# Mutating a nanobody against terpredoxin

The target is terpredoxin, from Pseudomonas.

Target sequence: MPRVVFIDEQSGEYAVDAQDGQSLMEVATQNGVPGIVAECGGSCVCATCRIEIEDAWVEIVGEANPDENDLLQSTGEPMTAGTRLSCQVFIDPSMDGLIVRVPLPA

Starting nanobody, numbered sequentially along the chain: QVQLVESGGGLVQAGGSLRLSCAASGRTESLYPMGWFRQAPGKEREFVAVVTTKKGVTDYAHSVKGRFTISRDNAKNTVYLQMNSLKPEDTAVYYCAVRDWYRGGRSWDYWGQGTQVTVSS

Computed backbone of the complex, before any changes:
Amino acid sequence: MPRVVFIDEQSGEYAVDAQDGQSLMEVATQNGVPGIVAECGGSCVCATCRIEIEDAWVEIVGEANPDENDLLQSTGEPMTAGTRLSCQVFIDPSMDGLIVRVPLPA
Amino acid sequence: QVQLVESGGGLVQAGGSLRLSCAASGRTESLYPMGWFRQAPGKEREFVAVVTTKKGVTDYAHSVKGRFTISRDNAKNTVYLQMNSLKPEDTAVYYCAVRDWYRGGRSWDYWGQGTQVTVSS
């Protein structure tokens, strides 16, 4: 099972086990990671769905595709190459040790 | 559509080396991680190694780290797996795979036919 490390800027690190095919949102909410809450139901319309993939992992995970990028840009928040919607990033075995940052709310 | 063709498998003695190749063709204009997986009889397919296109970032399964080296020739759209210090437990069909960036990165979407690697004691 891939191990994912969520880094919340206020509360520290959460190393959790994921199953192949789960989204990062599912992994985080099922493991109680602060800052990614189930209240938006995976619709990705709230700020708590937004994450930053650690720079070393961006090329393995992949950047937002055009459809996801349009959604991210519609929020008006600054983006980096690692900016993703947690509901759109799906775990597979190549991602064991993945580091994900949960940014502070704007 | 991406097509993947593996080569370089075979029979080798324990402690020996093999080099696998995977040539990609078709729609390759997107940046894709390319990887190697393997499947021994009666076991689930497992990750071996990945290499990325732009920065050449690599990662390895713990069981092969230090023994296997993945590399990529972007001009040829070809990925290689150098396998050293081979052990009988490395015996498997080895598959090359790519992830389709346009499909949202959900899974490894394109797979080669596989090449058999057999390591005898």

Every structure and binding effect here is predicted by computer, not measured in a lab.

## 1. P33L, K55V and W101L

The binder's Pro33 grazes target Glu59 and Ile60, its Lys55 makes a backbone hydrogen bond with Glu59, and its Trp101 lies along target Glu63 to Pro66. Do these mutations compromise predicted binding?

Yes, severely. No reliable binding pose emerges. Losing tryptophan's broad ring could contribute, but the effects can't be separated.

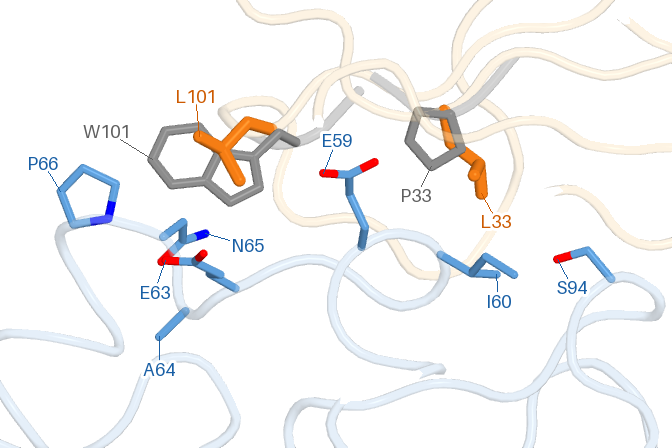
W101L and P33L overlaid on the earlier pose near target Ile60 and Pro66, with old side chains gray, new ones orange and target residues blue. These views use one predicted model apiece and draw its polar contacts as dashes; the discussion ignores those that don't recur across predictions.

## 2. G56D and R106Q

The binder's Gly56 brushes target Glu59, and its Arg106 rests on target Phe90. Is this mutant's predicted binding stronger or weaker?

Much weaker, with no clear placement on the target. The new aspartate may repel Glu59, or glutamine may cover Phe90 poorly.

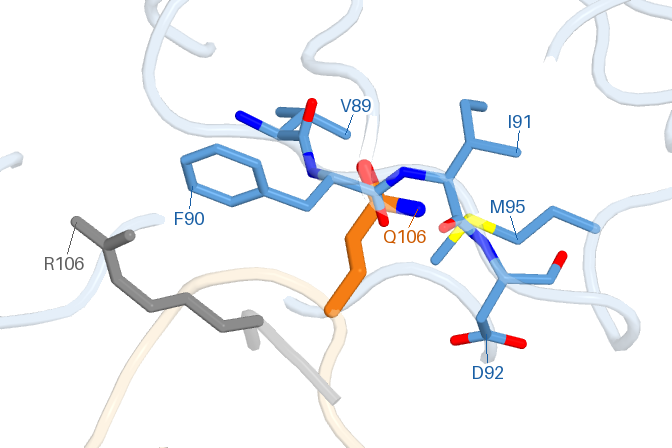
R106Q overlaid on the earlier pose near target Phe90 and Asp92.

## 3. V50W, T52Y and W108N

The binder's Val50 touches target Ile60, while its Thr52 and Trp108 hydrogen-bond to target Glu59 and Asp92, respectively. Is this mutant likely to be stickier?

No, it is predicted to be far less sticky and lacks a convincing pose. Two added rings may crowd the interface while another is lost.

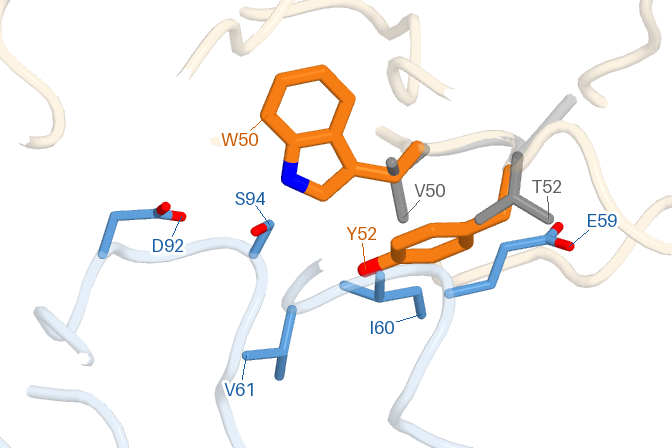
T52Y and V50W overlaid on the earlier pose near target Glu59 and Ile60.

## 4. Y102Q, R103N and G104Q

In the binder's CDR3 loop, Tyr102 leans on target Pro66, while Arg103 and Gly104 skim target Asn65. Does modelled binding suffer?

Yes, badly, and the pose becomes uncertain. Aromatic rings fit well against proline, so the missing tyrosine is one suspect.

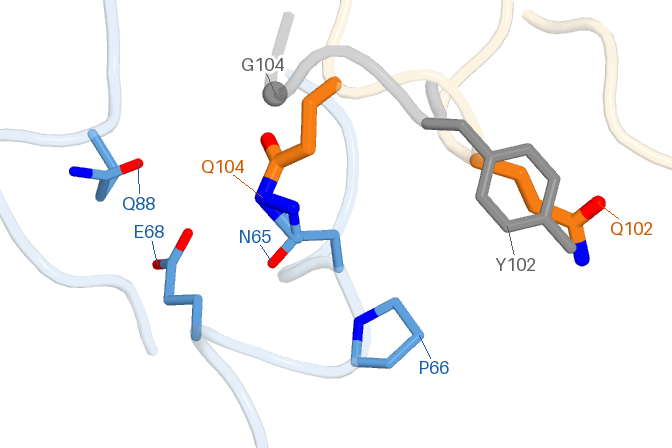
G104Q and Y102Q beside target Asn65, Pro66 and Gln88.

## 5. P33M and T52R

The binder's Pro33 sits loosely by target Glu59 and Ile60, while its Thr52 presses on both. Should we expect stronger or weaker binding?

Far weaker, by prediction, with no dependable pose. Arginine's charge suits glutamate, but these longer side chains may not fit.

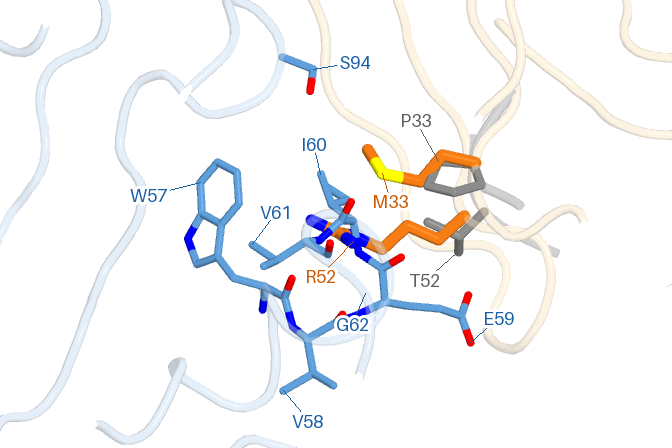
T52R and P33M overlaid on the earlier pose near target Glu59 and Ile60.

## 6. K55L, G104R and W108Y

The binder's Lys55 meets target Glu59, its Gly104 grazes target Asn65, Arg84 and Gln88, and its Trp108 covers target Asp92 and Ser94. Is a stickier binder likely?

No, predicted binding falls sharply. Without a trustworthy pose the cause is unclear, though the new arginine might repel target Arg84.

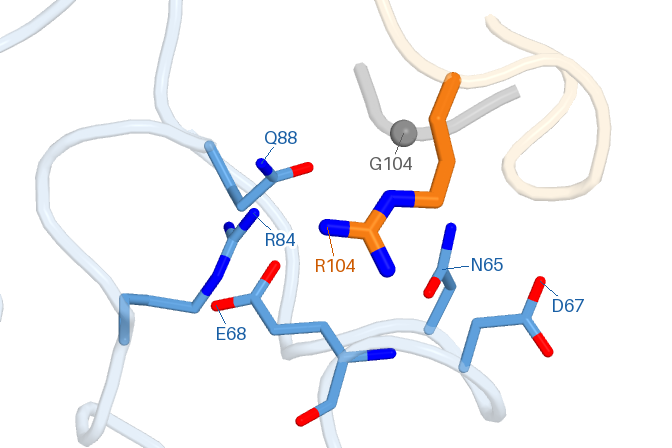
G104R overlaid on the earlier pose near target Asn65, Arg84 and Gln88.

## 7. T52K and Y102I

The binder's Thr52 hydrogen-bonds to target Glu59, and its Tyr102 lies against target Pro66. Does replacing both compromise computed binding?

Yes, heavily, leaving the complex unresolved. Losing either the compact hydroxyl side chain or the flat ring could explain it. The starting sequence remains the best design so far.

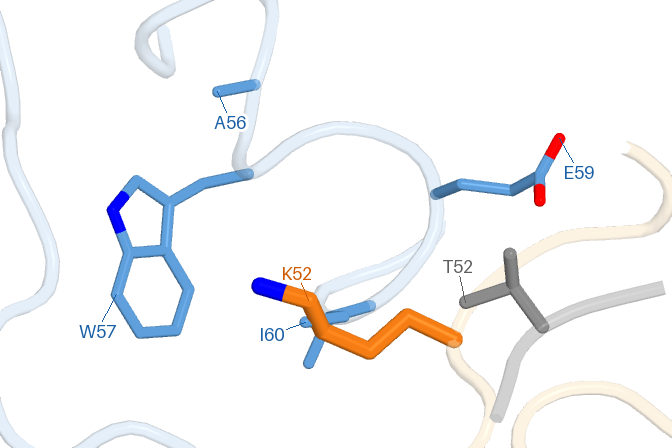
T52K overlaid on the earlier pose near target Glu59 and Ile60.

## 8. T53N and D59R

The binder's Thr53 just reaches target Glu59, and its Asp59 hovers by target Trp57, Ile60, Ser94 and Asp96. Which word fits the predicted binding, stronger or weaker?

Stronger, and both mutations carry forward. Binder Asn53 makes a backbone hydrogen bond with Glu59, and binder Arg59 settles against Trp57 and Ile60. Replacing a negative charge near this acidic surface plausibly helps, though neither mutation is tested alone.

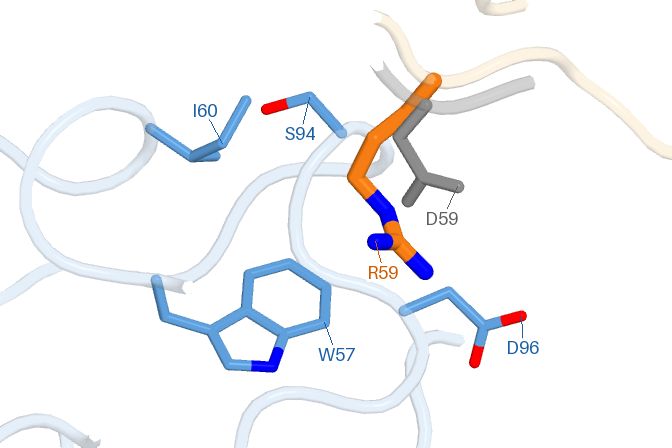
D59R beside target Trp57, Ile60, Ser94 and Asp96.

## 9. P33V, V50Y and R99K

The binder's Pro33 grazes target Ile60, its Val50 now touches target Ser94, and its Arg99 forms a salt bridge with target Asp92. Is this mutant likely to be stickier?

Yes, it is predicted to be, and it becomes the best design so far. All three new side chains contact Ile60, and lysine keeps the salt bridge. Binder Trp108 also reaches Ile60 as binder Thr52, Val57 and Arg59 withdraw, so the gain may reflect a better fit around that hydrophobic residue.

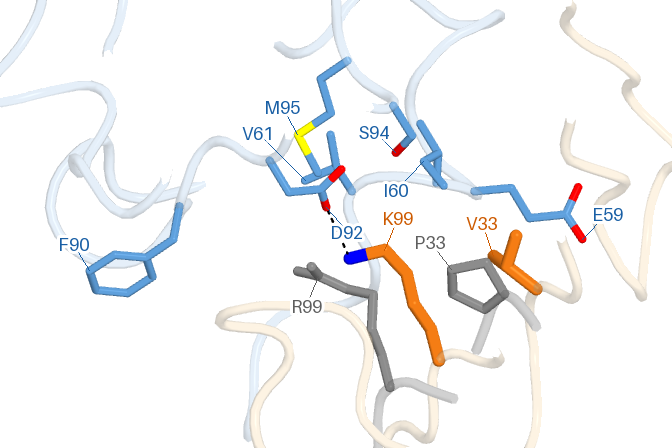
R99K and P33V beside target Ile60 and Asp92.

## 10. N53L and R59V

The binder's Asn53 has a backbone hydrogen bond with target Glu59, and its Arg59 rests on target Trp57. Do these mutations hurt predicted binding?

Yes, greatly, and no credible pose remains. Valine may be too short to reach Trp57, though leucine could share the blame.

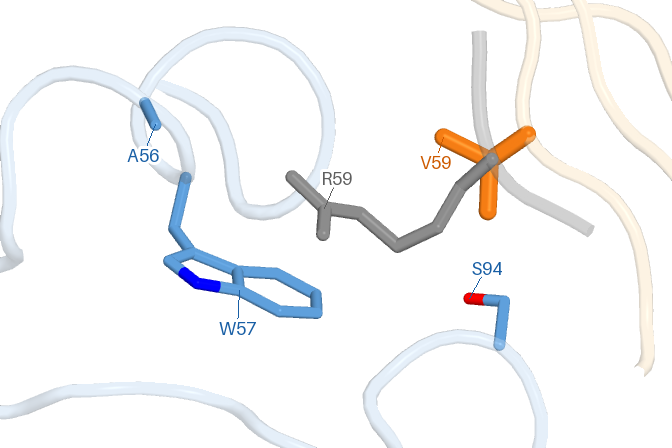
R59V beside target Ala56, Trp57 and Ser94.

## 11. R59K

Only the binder's Arg59, lying against target Trp57, changes here. Is modelled binding stronger or weaker with lysine?

Much weaker. Yet lysine keeps the Trp57 contact and adds hydrogen bonds to the backbone of target Ser94 and Asp96. The contacts don't explain this result.

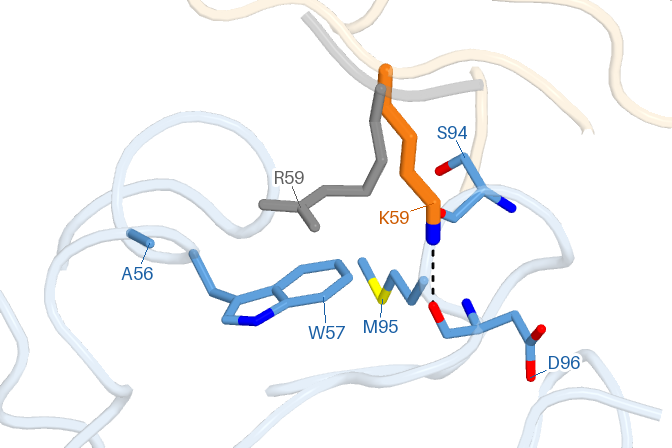
R59K beside target Trp57, Ser94 and Asp96.

## 12. R106M

The binder's Arg106 lies against target Phe90. Is methionine likely to make the nanobody stickier?

No, far less sticky in the prediction, with no settled pose. This single mutation shows that the position matters. Arginine's positive charge may favor the aromatic ring or the generally acidic target, which would also fit the earlier R106Q mutant.

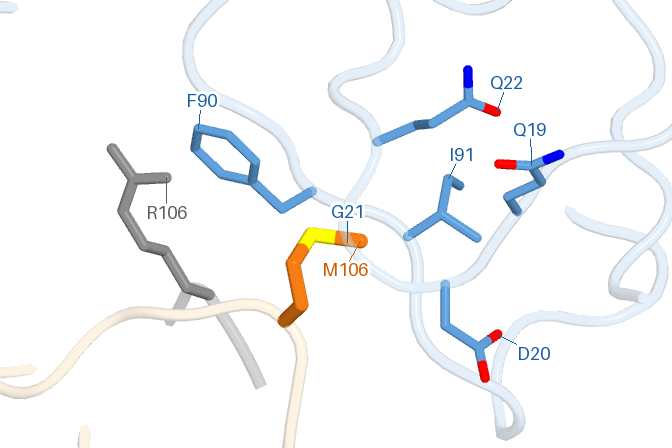
R106M overlaid on the earlier pose near target Gly21 and Phe90.

## 13. N53T

The binder's Asn53, with its backbone hydrogen bond to target Glu59, returns to threonine. Does that compromise predicted binding?

No, it improves it, and the reversion is kept. Thr53 makes no lasting target contact, and binder Lys54 also loses its backbone hydrogen bond to Glu59, so the contacts leave the gain unexplained.

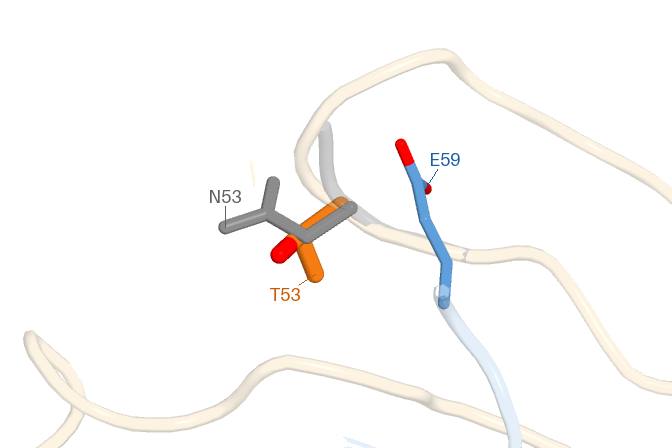
N53T beside target Glu59.

## 14. Y50F, K54M and V57G

The binder's Tyr50 touches target Ile60 and Ser94, while its Lys54 and Val57 only brush target Glu59. Does computed binding come out stronger or weaker?

Far weaker, and the nanobody can't be placed reliably. A lost hydroxyl, a lost charge or a floppier CDR2 loop could each contribute.

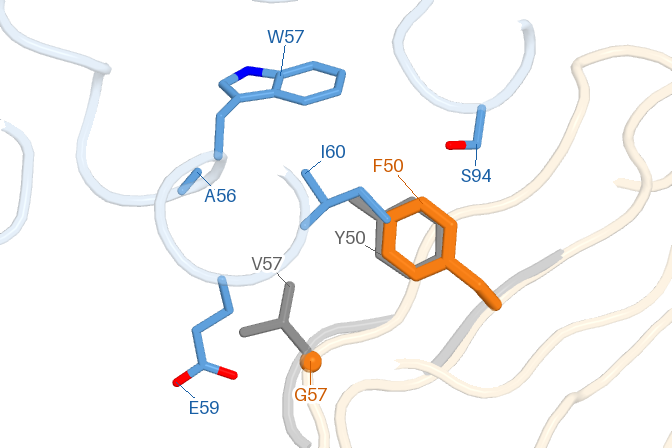
Y50F and V57G overlaid on the earlier pose near target Glu59, Ile60 and Ser94.

## 15. Y50V, K55R and R59K

The binder's Tyr50 contacts target Ile60 and Ser94, its Lys55 meets target Glu59, and its Arg59 rests on target Trp57. Is this combination likely to be stickier?

Yes, predicted binding improves, and all three mutations carry forward. Binder Arg55 adds a salt bridge to Glu59. Binder Val50 touches only Ser94, while the binder's Lys59, Thr52 and Val57 close in on Ile60. Since R59K alone fares badly, its companions may either compensate for it or give lysine a better setting.

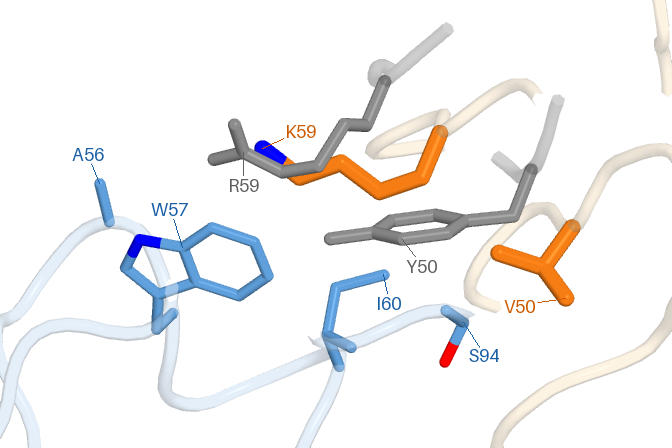
R59K and Y50V beside target Trp57, Ile60 and Ser94.

## 16. G104W

The binder's Gly104 makes only glancing contact with target Asn65, Gln88 and Phe90. Does tryptophan compromise modelled binding?

Yes, it does, even though the ring reaches target Asn65, Asp67, Glu68 and Gln88. Covering those polar groups may cost more than it returns, or the loop may need glycine's flexibility.

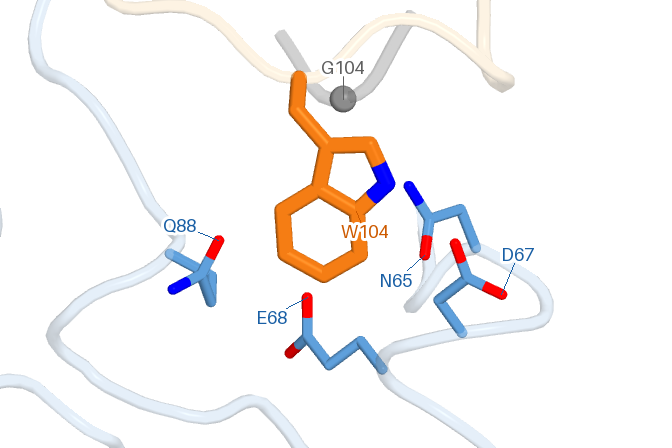
G104W beside target Asn65, Asp67, Glu68 and Gln88.

## 17. W101F

The binder's Trp101 lies along target Ala64 to Pro66 and hydrogen-bonds to the backbone of target Glu63 and Ala64. Is predicted binding stronger or weaker with phenylalanine?

Neither: it is about equal, and tryptophan stays. Phenylalanine loses the hydrogen bonds but covers Glu63 to Pro66, suggesting that an aromatic surface is what counts here.

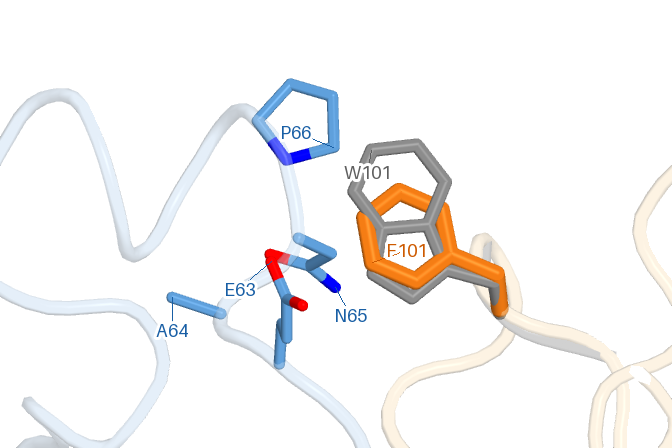
W101F beside target Glu63, Ala64, Asn65 and Pro66.

## 18. Y32Q and Y102L

The binder's Tyr32 sits on target Gly62, and its Tyr102 on target Pro66. Is this mutant likely to be stickier?

No, it is expected to be much less sticky. Glutamine keeps the Gly62 contact and hydrogen-bonds to target Glu63's backbone, but leucine scarcely reaches Pro66. Binder Trp101 also loses its hydrogen bond to Glu63 and its packing against target Ala64. The aromatic residues may work together along this target loop.

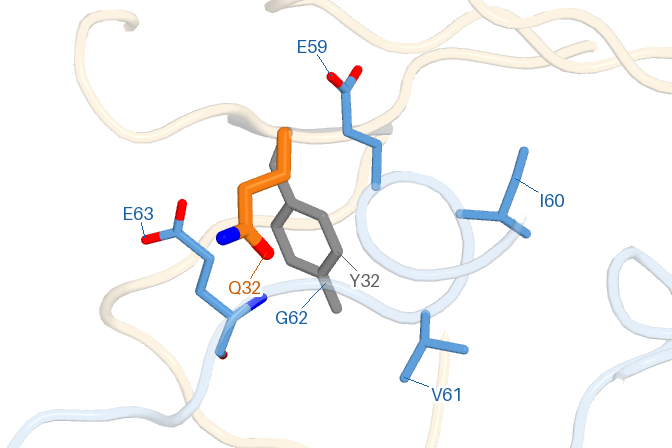
Y32Q beside target Gly62 and Glu63.

## The resulting design

The best design overall is mutant 15, predicted to bind far better than the start. Its net mutations are P33V, K55R, D59K and R99K.

Final sequence: QVQLVESGGGLVQAGGSLRLSCAASGRTESLYVMGWFRQAPGKEREFVAVVTTKRGVTKYAHSVKGRFTISRDNAKNTVYLQMNSLKPEDTAVYYCAVKDWYRGGRSWDYWGQGTQVTVSS

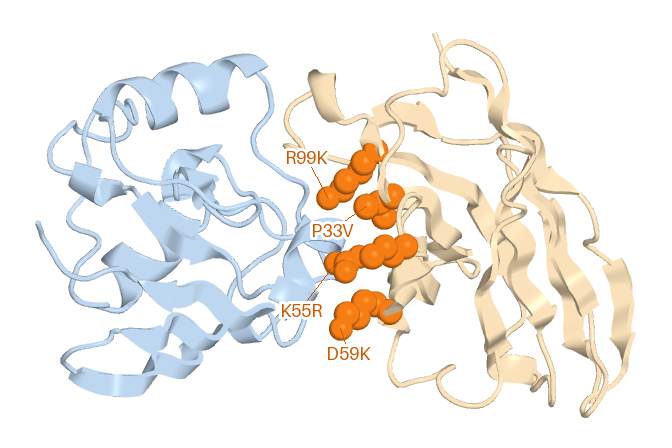
The whole final complex, with the target pale blue, the binder pale orange and side chains that differ from the start as orange spheres.

## What terpredoxin wants from a binder

The predictions favor a close fit around target Ile60, flanked by positive charges. The binder's compact Val33, Thr52 and Val57 surround Ile60, with its Lys59 spanning that residue and target Trp57. Binder Arg55 and Lys99 form salt bridges with target Glu59 and Asp92, respectively. The retained mutations arrive in groups, so their individual worth is uncertain.

They also favor aromatic side chains around this center. Binder Tyr32, Trp101 and Tyr102 cover target Gly62 to Pro66, with phenylalanine serving about equally at 101. Binder Phe47 and Trp108 cover target Asp92 to Ser94. Against target Phe90, arginine is strongly preferred to methionine at binder position 106, and threonine beats asparagine at binder position 53.

The predictions argue against bulk at binder Gly104. More tentatively, since the evidence comes from combined mutations, they discourage enlarging binder Thr52 or replacing its Tyr102 or Trp108. Extra contacts alone are a poor guide, and a mutation that fares badly by itself can still belong to a better combination.